How does a small helical protein get a grip on β-strands where charged side chains lie right beside nonpolar ones? Covering the nonpolar groups means displacing water, yet the charges need either water or a partner. That was the problem posed by our target, an ANTAR domain-containing protein.

The target sequence was: MVAVTLTCSDPAPSQLTAEAVTDLIWVHSRHEDRVEHIRTRVDLNCYRIAAAIIADTPDAATMNLRHVCERALQQAPALRGWCLALT

We began with this 66-residue minibinder: SASGTLSERFRNFVKEAYKVFEKLEAGELSEKEAKEAVKAAAKKHGFSESDGEAFTNAYIAFLRGQ

Modelled complex:
Amino acid sequence: MVAVTLTCSDPAPSQLTAEAVTDLIWVHSRHEDRVEHIRTRVDLNCYRIAAAIIADTPDAATMNLRHVCERALQQAPALRGWCLALT
Amino acid sequence: SASGTLSERFRNFVKEAYKVFEKLEAGELSEKEAKEAVKAAAKKHGFSESDGEAFTNAYIAFLRGQ
Repeated sequence: MVAVTLTCSDPAPSQLTAEAVTDLIWVHSRHEDRVEHIRTRVDLNCYRIAAAIIADTPDAATMNLRHVCERALQQAPALRGWCLALT
Repeated sequence: SASGTLSERFRNFVKEAYKVFEKLEAGELSEKEAKEAVKAAAKKHGFSESDGEAFTNAYIAFLRGQ
């Protein structure tokens, strides 16, 4: 299991529910990303996203999760103003 | 069941692990009990006990916001 965080600038745009963020990540996942499960927690100015991903190493799984999230950030209007946190 | 493709075994392991995590979040299991249950689920589906332990530790860290 690996995790990433999405953050937003201040002032925060409207926050999505955990279910809505999870659905957006699924919509932007591809077969080759090998995502098997997603769980999201919503905190102030923050989406914390955990995923179960089939990969050779934890680092490879994290890279796949980051790629899915980057695709979602580029394509989903509901994520405008959000970015992938470093580390 | 206990055999299948890697994806099928991983998916079934993850389903069992998340049922354990639901009980953990509900206060029905301790972290130690959850770790042991997820390790058993990993072994059941053809993964190592250390895989189950690592999966559990990552989930607990996620719950704590770490």

Every structure and outcome here was computed, so each verdict came from a prediction rather than an assay. Each design was compared with the best one so far, which I'll call the parent.

We started with E25N, in the binder's first helix, where Glu25 formed a salt bridge with the target's Arg39. Once this substitution was introduced, binding was predicted to weaken greatly. No reliable pose emerged, but a shorter, neutral amide was presumably a poor partner for arginine.

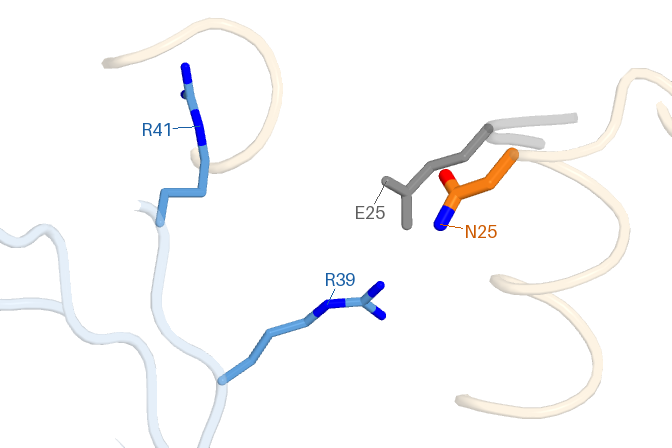
E25N near the target's Arg39 and Arg41, with the old side chain gray, the new one orange and target residues blue. These views use one predicted model apiece and draw its polar contacts as dashes; only those that persist from model to model count as bonds in the text.

Next came F62R, in the third helix. The binder's Phe62 lay against the target's Arg39, Arg41, Arg48, Ile49 and Ala50, and its backbone hydrogen-bonded to Arg48. This design was flagged as probably far looser than the parent in the model. It could not be placed with confidence, perhaps because a positive charge had replaced a ring surrounded by arginines.

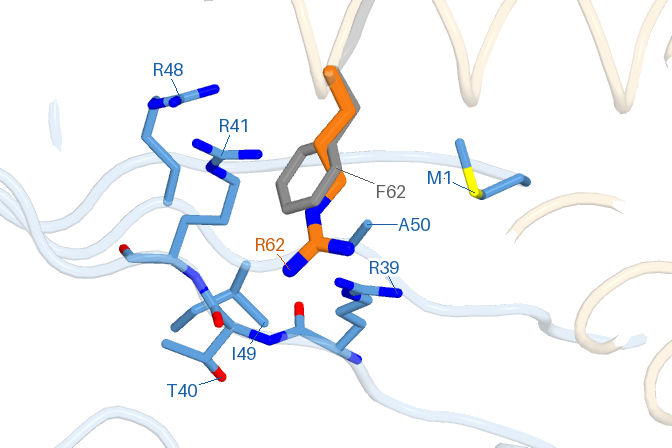
F62R laid onto the parent's pose, with target residues including Arg39, Arg41, Arg48 and Ala50.

S7Y/F55E changed the binder's Ser7, which grazed the target's Arg34, Glu36 and Ile54, and its Phe55, which rested on the target's Met1 and Ala52. For predicted binding, the pair was harmful. The pose was uncertain. A carboxylate on a nonpolar patch could have been costly, although the tyrosine may also have contributed.

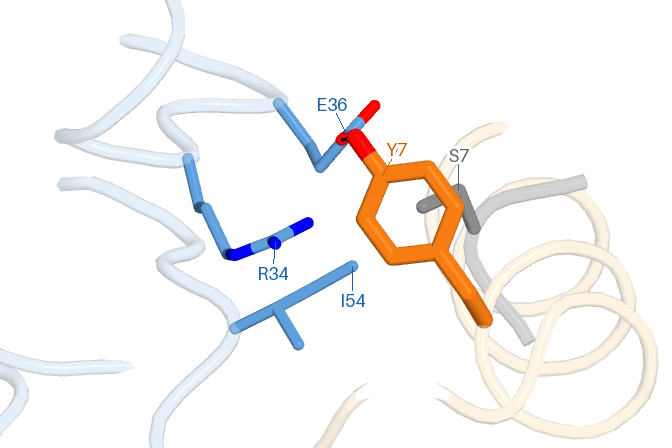
S7Y with the target's Arg34, Glu36 and Ile54.

E22D shortened the binder's Glu22, which had no consistent contact with the target. With this substitution, the modelled complex seemed more tightly bound. Asp22 formed a salt bridge with the target's Arg39. Since the charge was unchanged, the shorter side chain probably held it in a more useful place. This design became the parent.

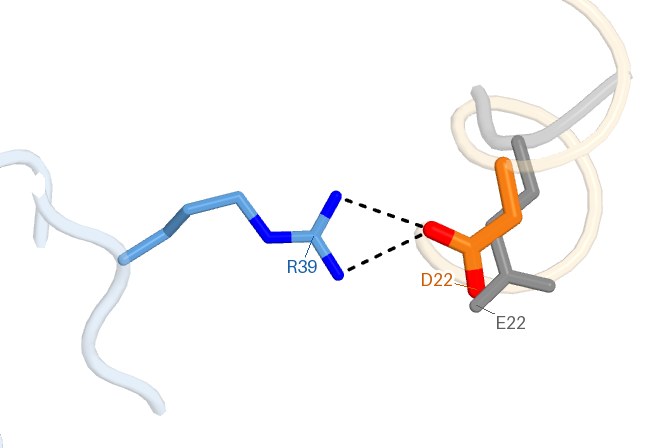
E22D with the target's Arg39.

E25R reversed the charge of the binder's Glu25, which by now paired with both Arg39 and Arg41 of the target. Per the model, it probably lowered affinity a great deal. There was no trustworthy pose to inspect, but taken with the asparagine result, this suggested that the position needed its negative charge.

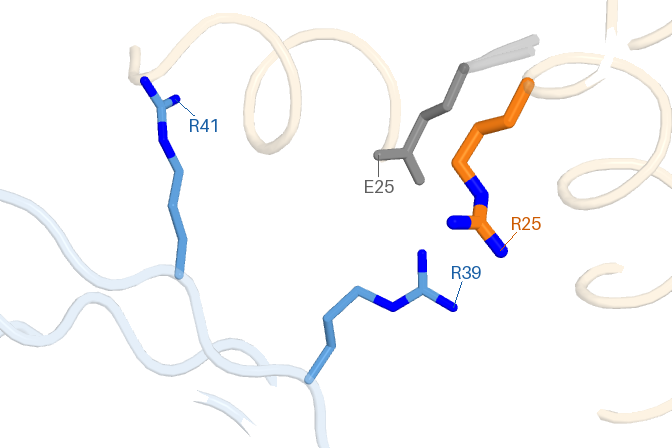
E25R with the target's Arg39 and Arg41.

In S7E/Y18G, the binder gave up Ser7, then hydrogen-bonded to the target's Arg34, and Tyr18, which leaned on the target's His37 and Arg39. When both substitutions were introduced, computed binding improved. Glu7 made a salt bridge with Arg34 and touched the target's Ile54, while the Gly18 backbone hydrogen-bonded to Arg39. The new charge pair, the removal of a bulky ring, or both could have helped. The two were carried forward together.

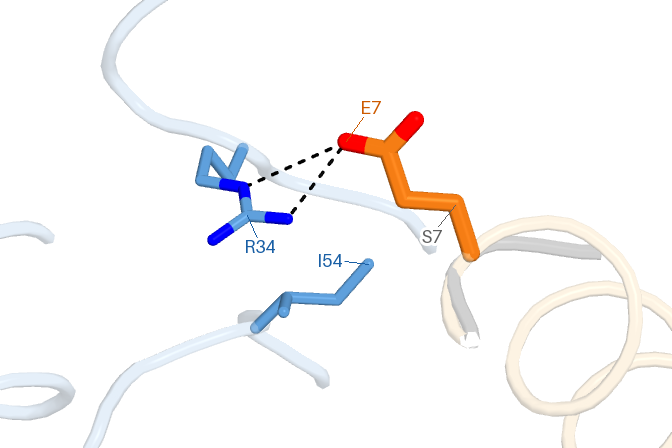
S7E with the target's Arg34 and Ile54.

G65W replaced Gly65, a binder loop residue that only brushed the target's Arg48. The prediction flagged it as probably much looser than the parent. Trp65 did settle against Arg48, but the binder lost the salt bridge from Glu25 to the target's Arg41 and the backbone hydrogen bond from Phe62 to Arg48. Making room for the indole apparently disturbed more valuable interactions.

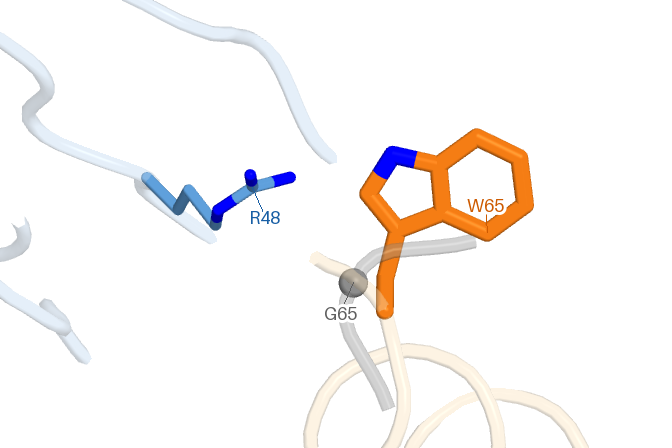
G65W with the target's Arg48.

F21H altered the binder's Phe21, which made only glancing contact with the target's Met1 and Arg39. For binding, this was predicted to be harmful. His21 had no persistent target contact. Elsewhere, the binder's Glu25 lost its salt bridge to Arg39, its Tyr59 lost a hydrogen bond to that arginine, and its Ala58 came away from Met1. The phenyl ring may therefore have been supporting its neighbours.

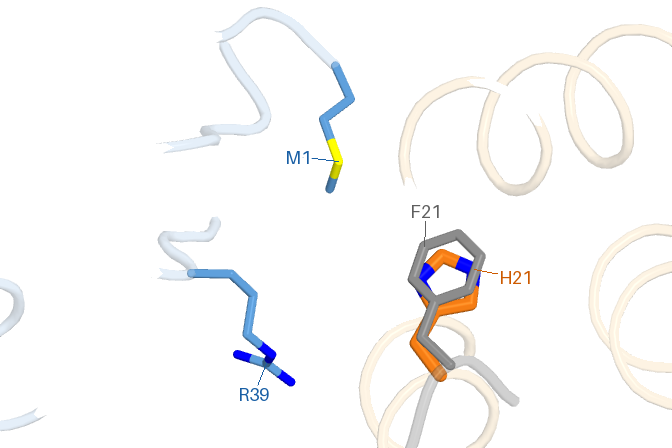
F21H with the target's Met1 and Arg39.

F21L/F55M replaced that same lightly touching ring along with the binder's Phe55, which sat on the target's Met1 and Ala52. With this pair, the computed complex seemed more loosely bound. Neither Leu21 nor Met55 kept steady contact with the target. Being hydrophobic was apparently not enough, though the loss could not be assigned to either position.

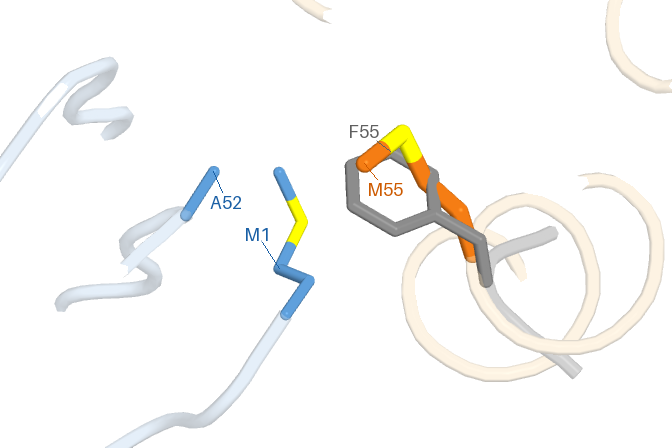
F55M with the target's Met1 and Ala52.

G18V added a side chain at the binder's Gly18, whose backbone hydrogen-bonded to the target's Arg39. According to the model, it probably boosted affinity by a large margin. Val18 nestled against the target's His37. A compact nonpolar group plausibly filled space that glycine left empty, without tyrosine's bulk, and it may also have steadied the helix. This design became the parent.

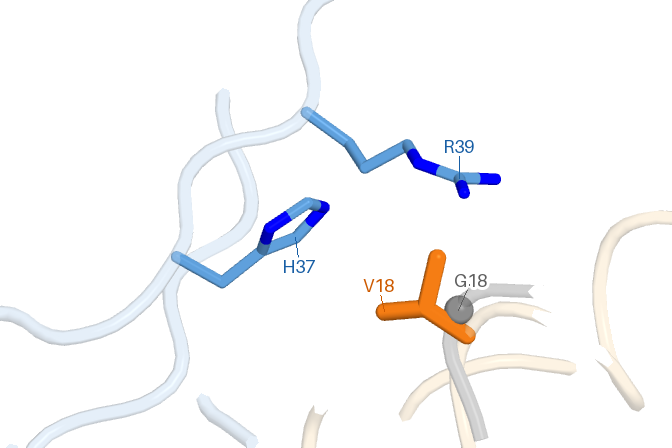
G18V with the target's His37 and Arg39.

V18T/F55N put polar groups at the binder's Val18, which touched the target's His37, and at its Phe55, which covered the target's Met1 and Ala52. With both introduced, binding was expected to weaken sharply. Thr18 still met His37 and added a backbone hydrogen bond to the target's Arg39, while Asn55 hydrogen-bonded to the backbone of Met1. These bonds probably failed to repay the lost nonpolar burial, but the two substitutions were not separated.

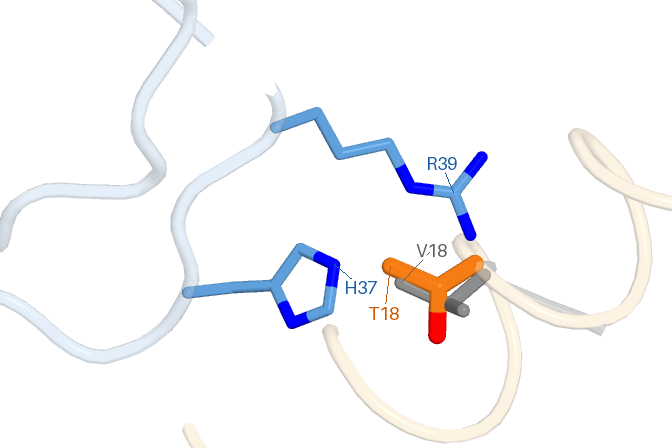
V18T with the target's His37 and Arg39.

R11E reversed the charge of the binder's Arg11, which lay along the target's Glu36 and formed a salt bridge with it. The model flagged this design as probably indistinguishable from the parent. Glu11 stayed against Glu36, with like charges close together, so the contacts did not explain the tolerance. The parent kept Arg11.

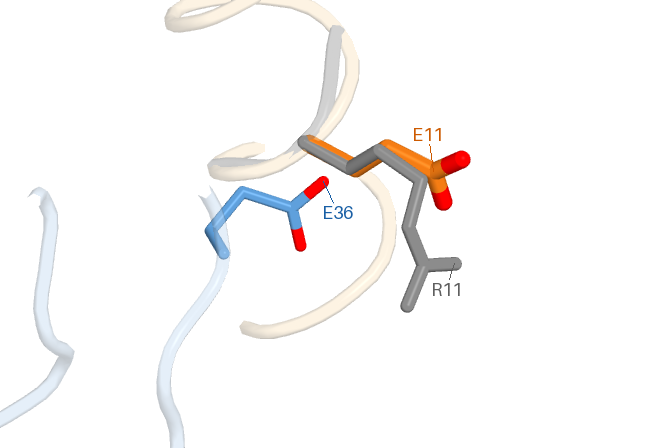
R11E with the target's Glu36.

E25K/F55K placed lysines at the binder's Glu25, partner to the target's Arg39 and Arg41, and at its Phe55, over the target's Met1 and Ala52. For modelled binding, the combination was very harmful. No dependable pose was found. Charge repulsion at the first position and a charge on nonpolar surface at the second were both plausible causes.

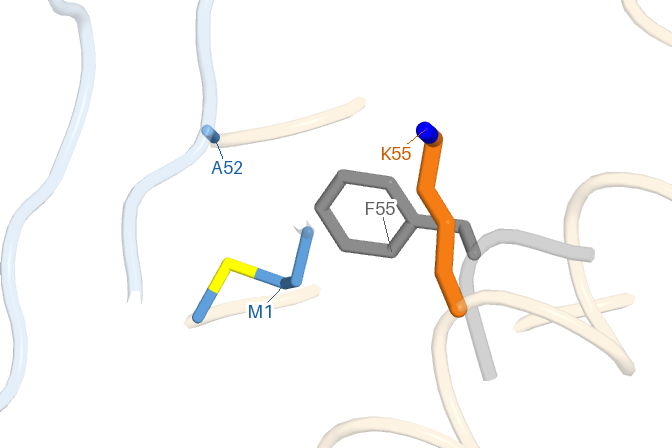
F55K with the target's Met1 and Ala52.

D22N/F62R changed the binder's Asp22, which paired with the target's Arg39, and its Phe62, which contacted the target from Arg39 to Arg41 and from Arg48 to Ala50. With these substitutions, the predicted complex seemed far more loosely bound. Its arrangement was uncertain. F62R alone had already fared very badly, so this told us little about neutralizing Asp22.

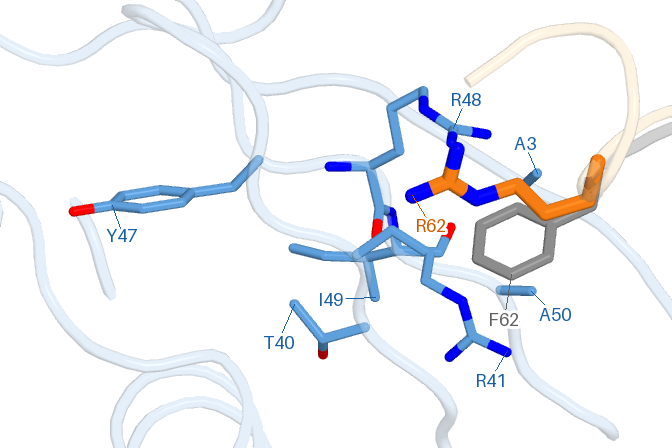
F62R laid onto the parent's pose, with target residues including Thr40, Arg41, Arg48 and Ala50.

F62L put a smaller nonpolar residue in place of the binder's Phe62, on that same broad patch. Per the model, it probably reduced affinity greatly. Leu62 still reached the target's Arg39, Arg41, Arg48 and Ala50, but not Thr40 or Ile49, and the backbone hydrogen bond to Arg48 now came from the binder's Gly65 instead. As with arginine, the likely problem included losing a broad aromatic face, which can lie well against arginine side chains.

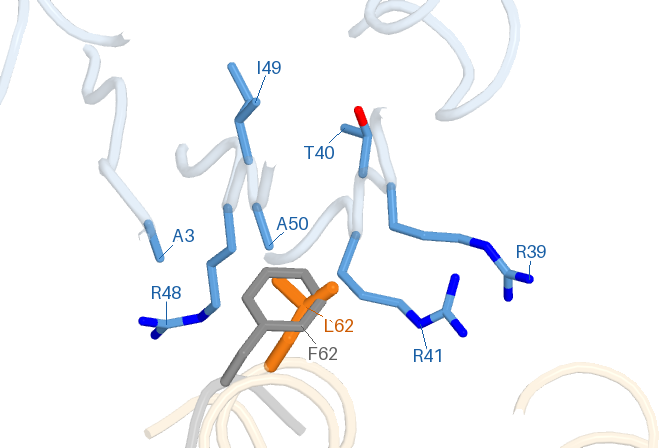
F62L with target residues including Arg39, Thr40, Arg41, Arg48, Ile49 and Ala50.

G65D placed an acid at the binder's Gly65, which just grazed the target's Arg48. When it was introduced, predicted binding weakened. Asp65 hardly touched Arg48 either, and the binder's Phe62 lost contact with the target's Thr40. Since tryptophan had also disturbed Phe62, glycine's small size or backbone freedom probably helped that ring sit well.

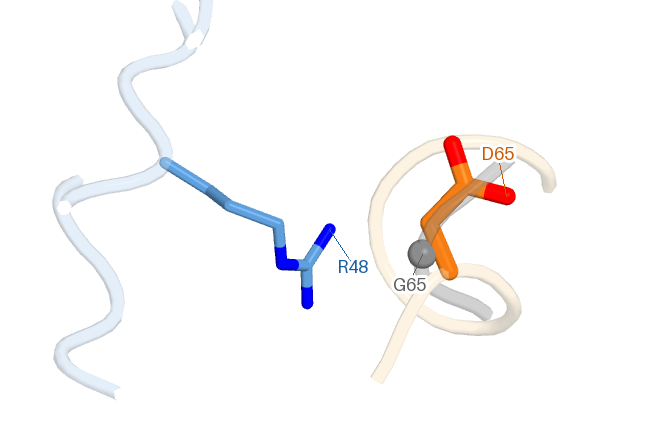
G65D with the target's Arg48.

The best design overall was thus the one made by G18V, carrying S7E/Y18V/E22D relative to the start. It was predicted to bind far better than the starting design, with a confidently modelled interface.

Its sequence was: SASGTLEERFRNFVKEAVKVFDKLEAGELSEKEAKEAVKAAAKKHGFSESDGEAFTNAYIAFLRGQ

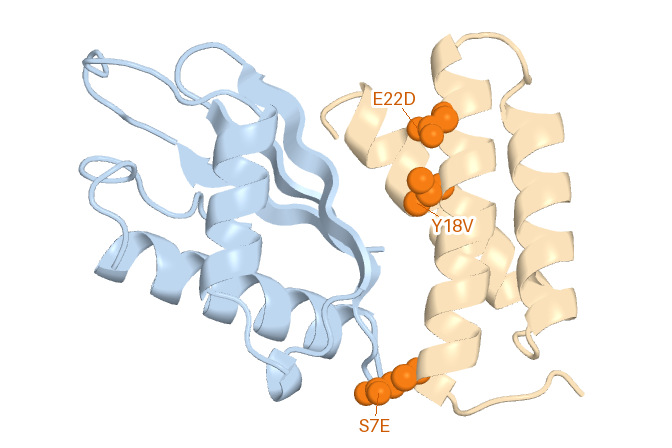
The whole final complex, with the target pale blue, the binder pale orange and the side chains that differ from the start as orange spheres.

So what did this target want from a binder? Along the first helix, the predictions favored acids facing the target's arginines: Asp22 for Arg39, Glu25 for Arg39 and Arg41, and possibly Glu7 for Arg34, although that substitution was never tested alone. They also favored a compact nonpolar Val18 against the target's His37. On the binder's third helix, they favored aromatic Phe62 across the arginine-lined patch and, on evidence from paired substitutions only, Phe55 over the target's Met1 and Ala52. The binder's Phe10, Val14, Ala58 and Tyr59 also lined the interface but were never varied, while its Arg11 tolerated charge reversal.

The predictions argued against neutral or positive residues at binder position 25, against giving up the rings at 55 and 62, and against replacing Phe21 or Gly65, which scarcely touched the target but seemed to keep other contacts in place.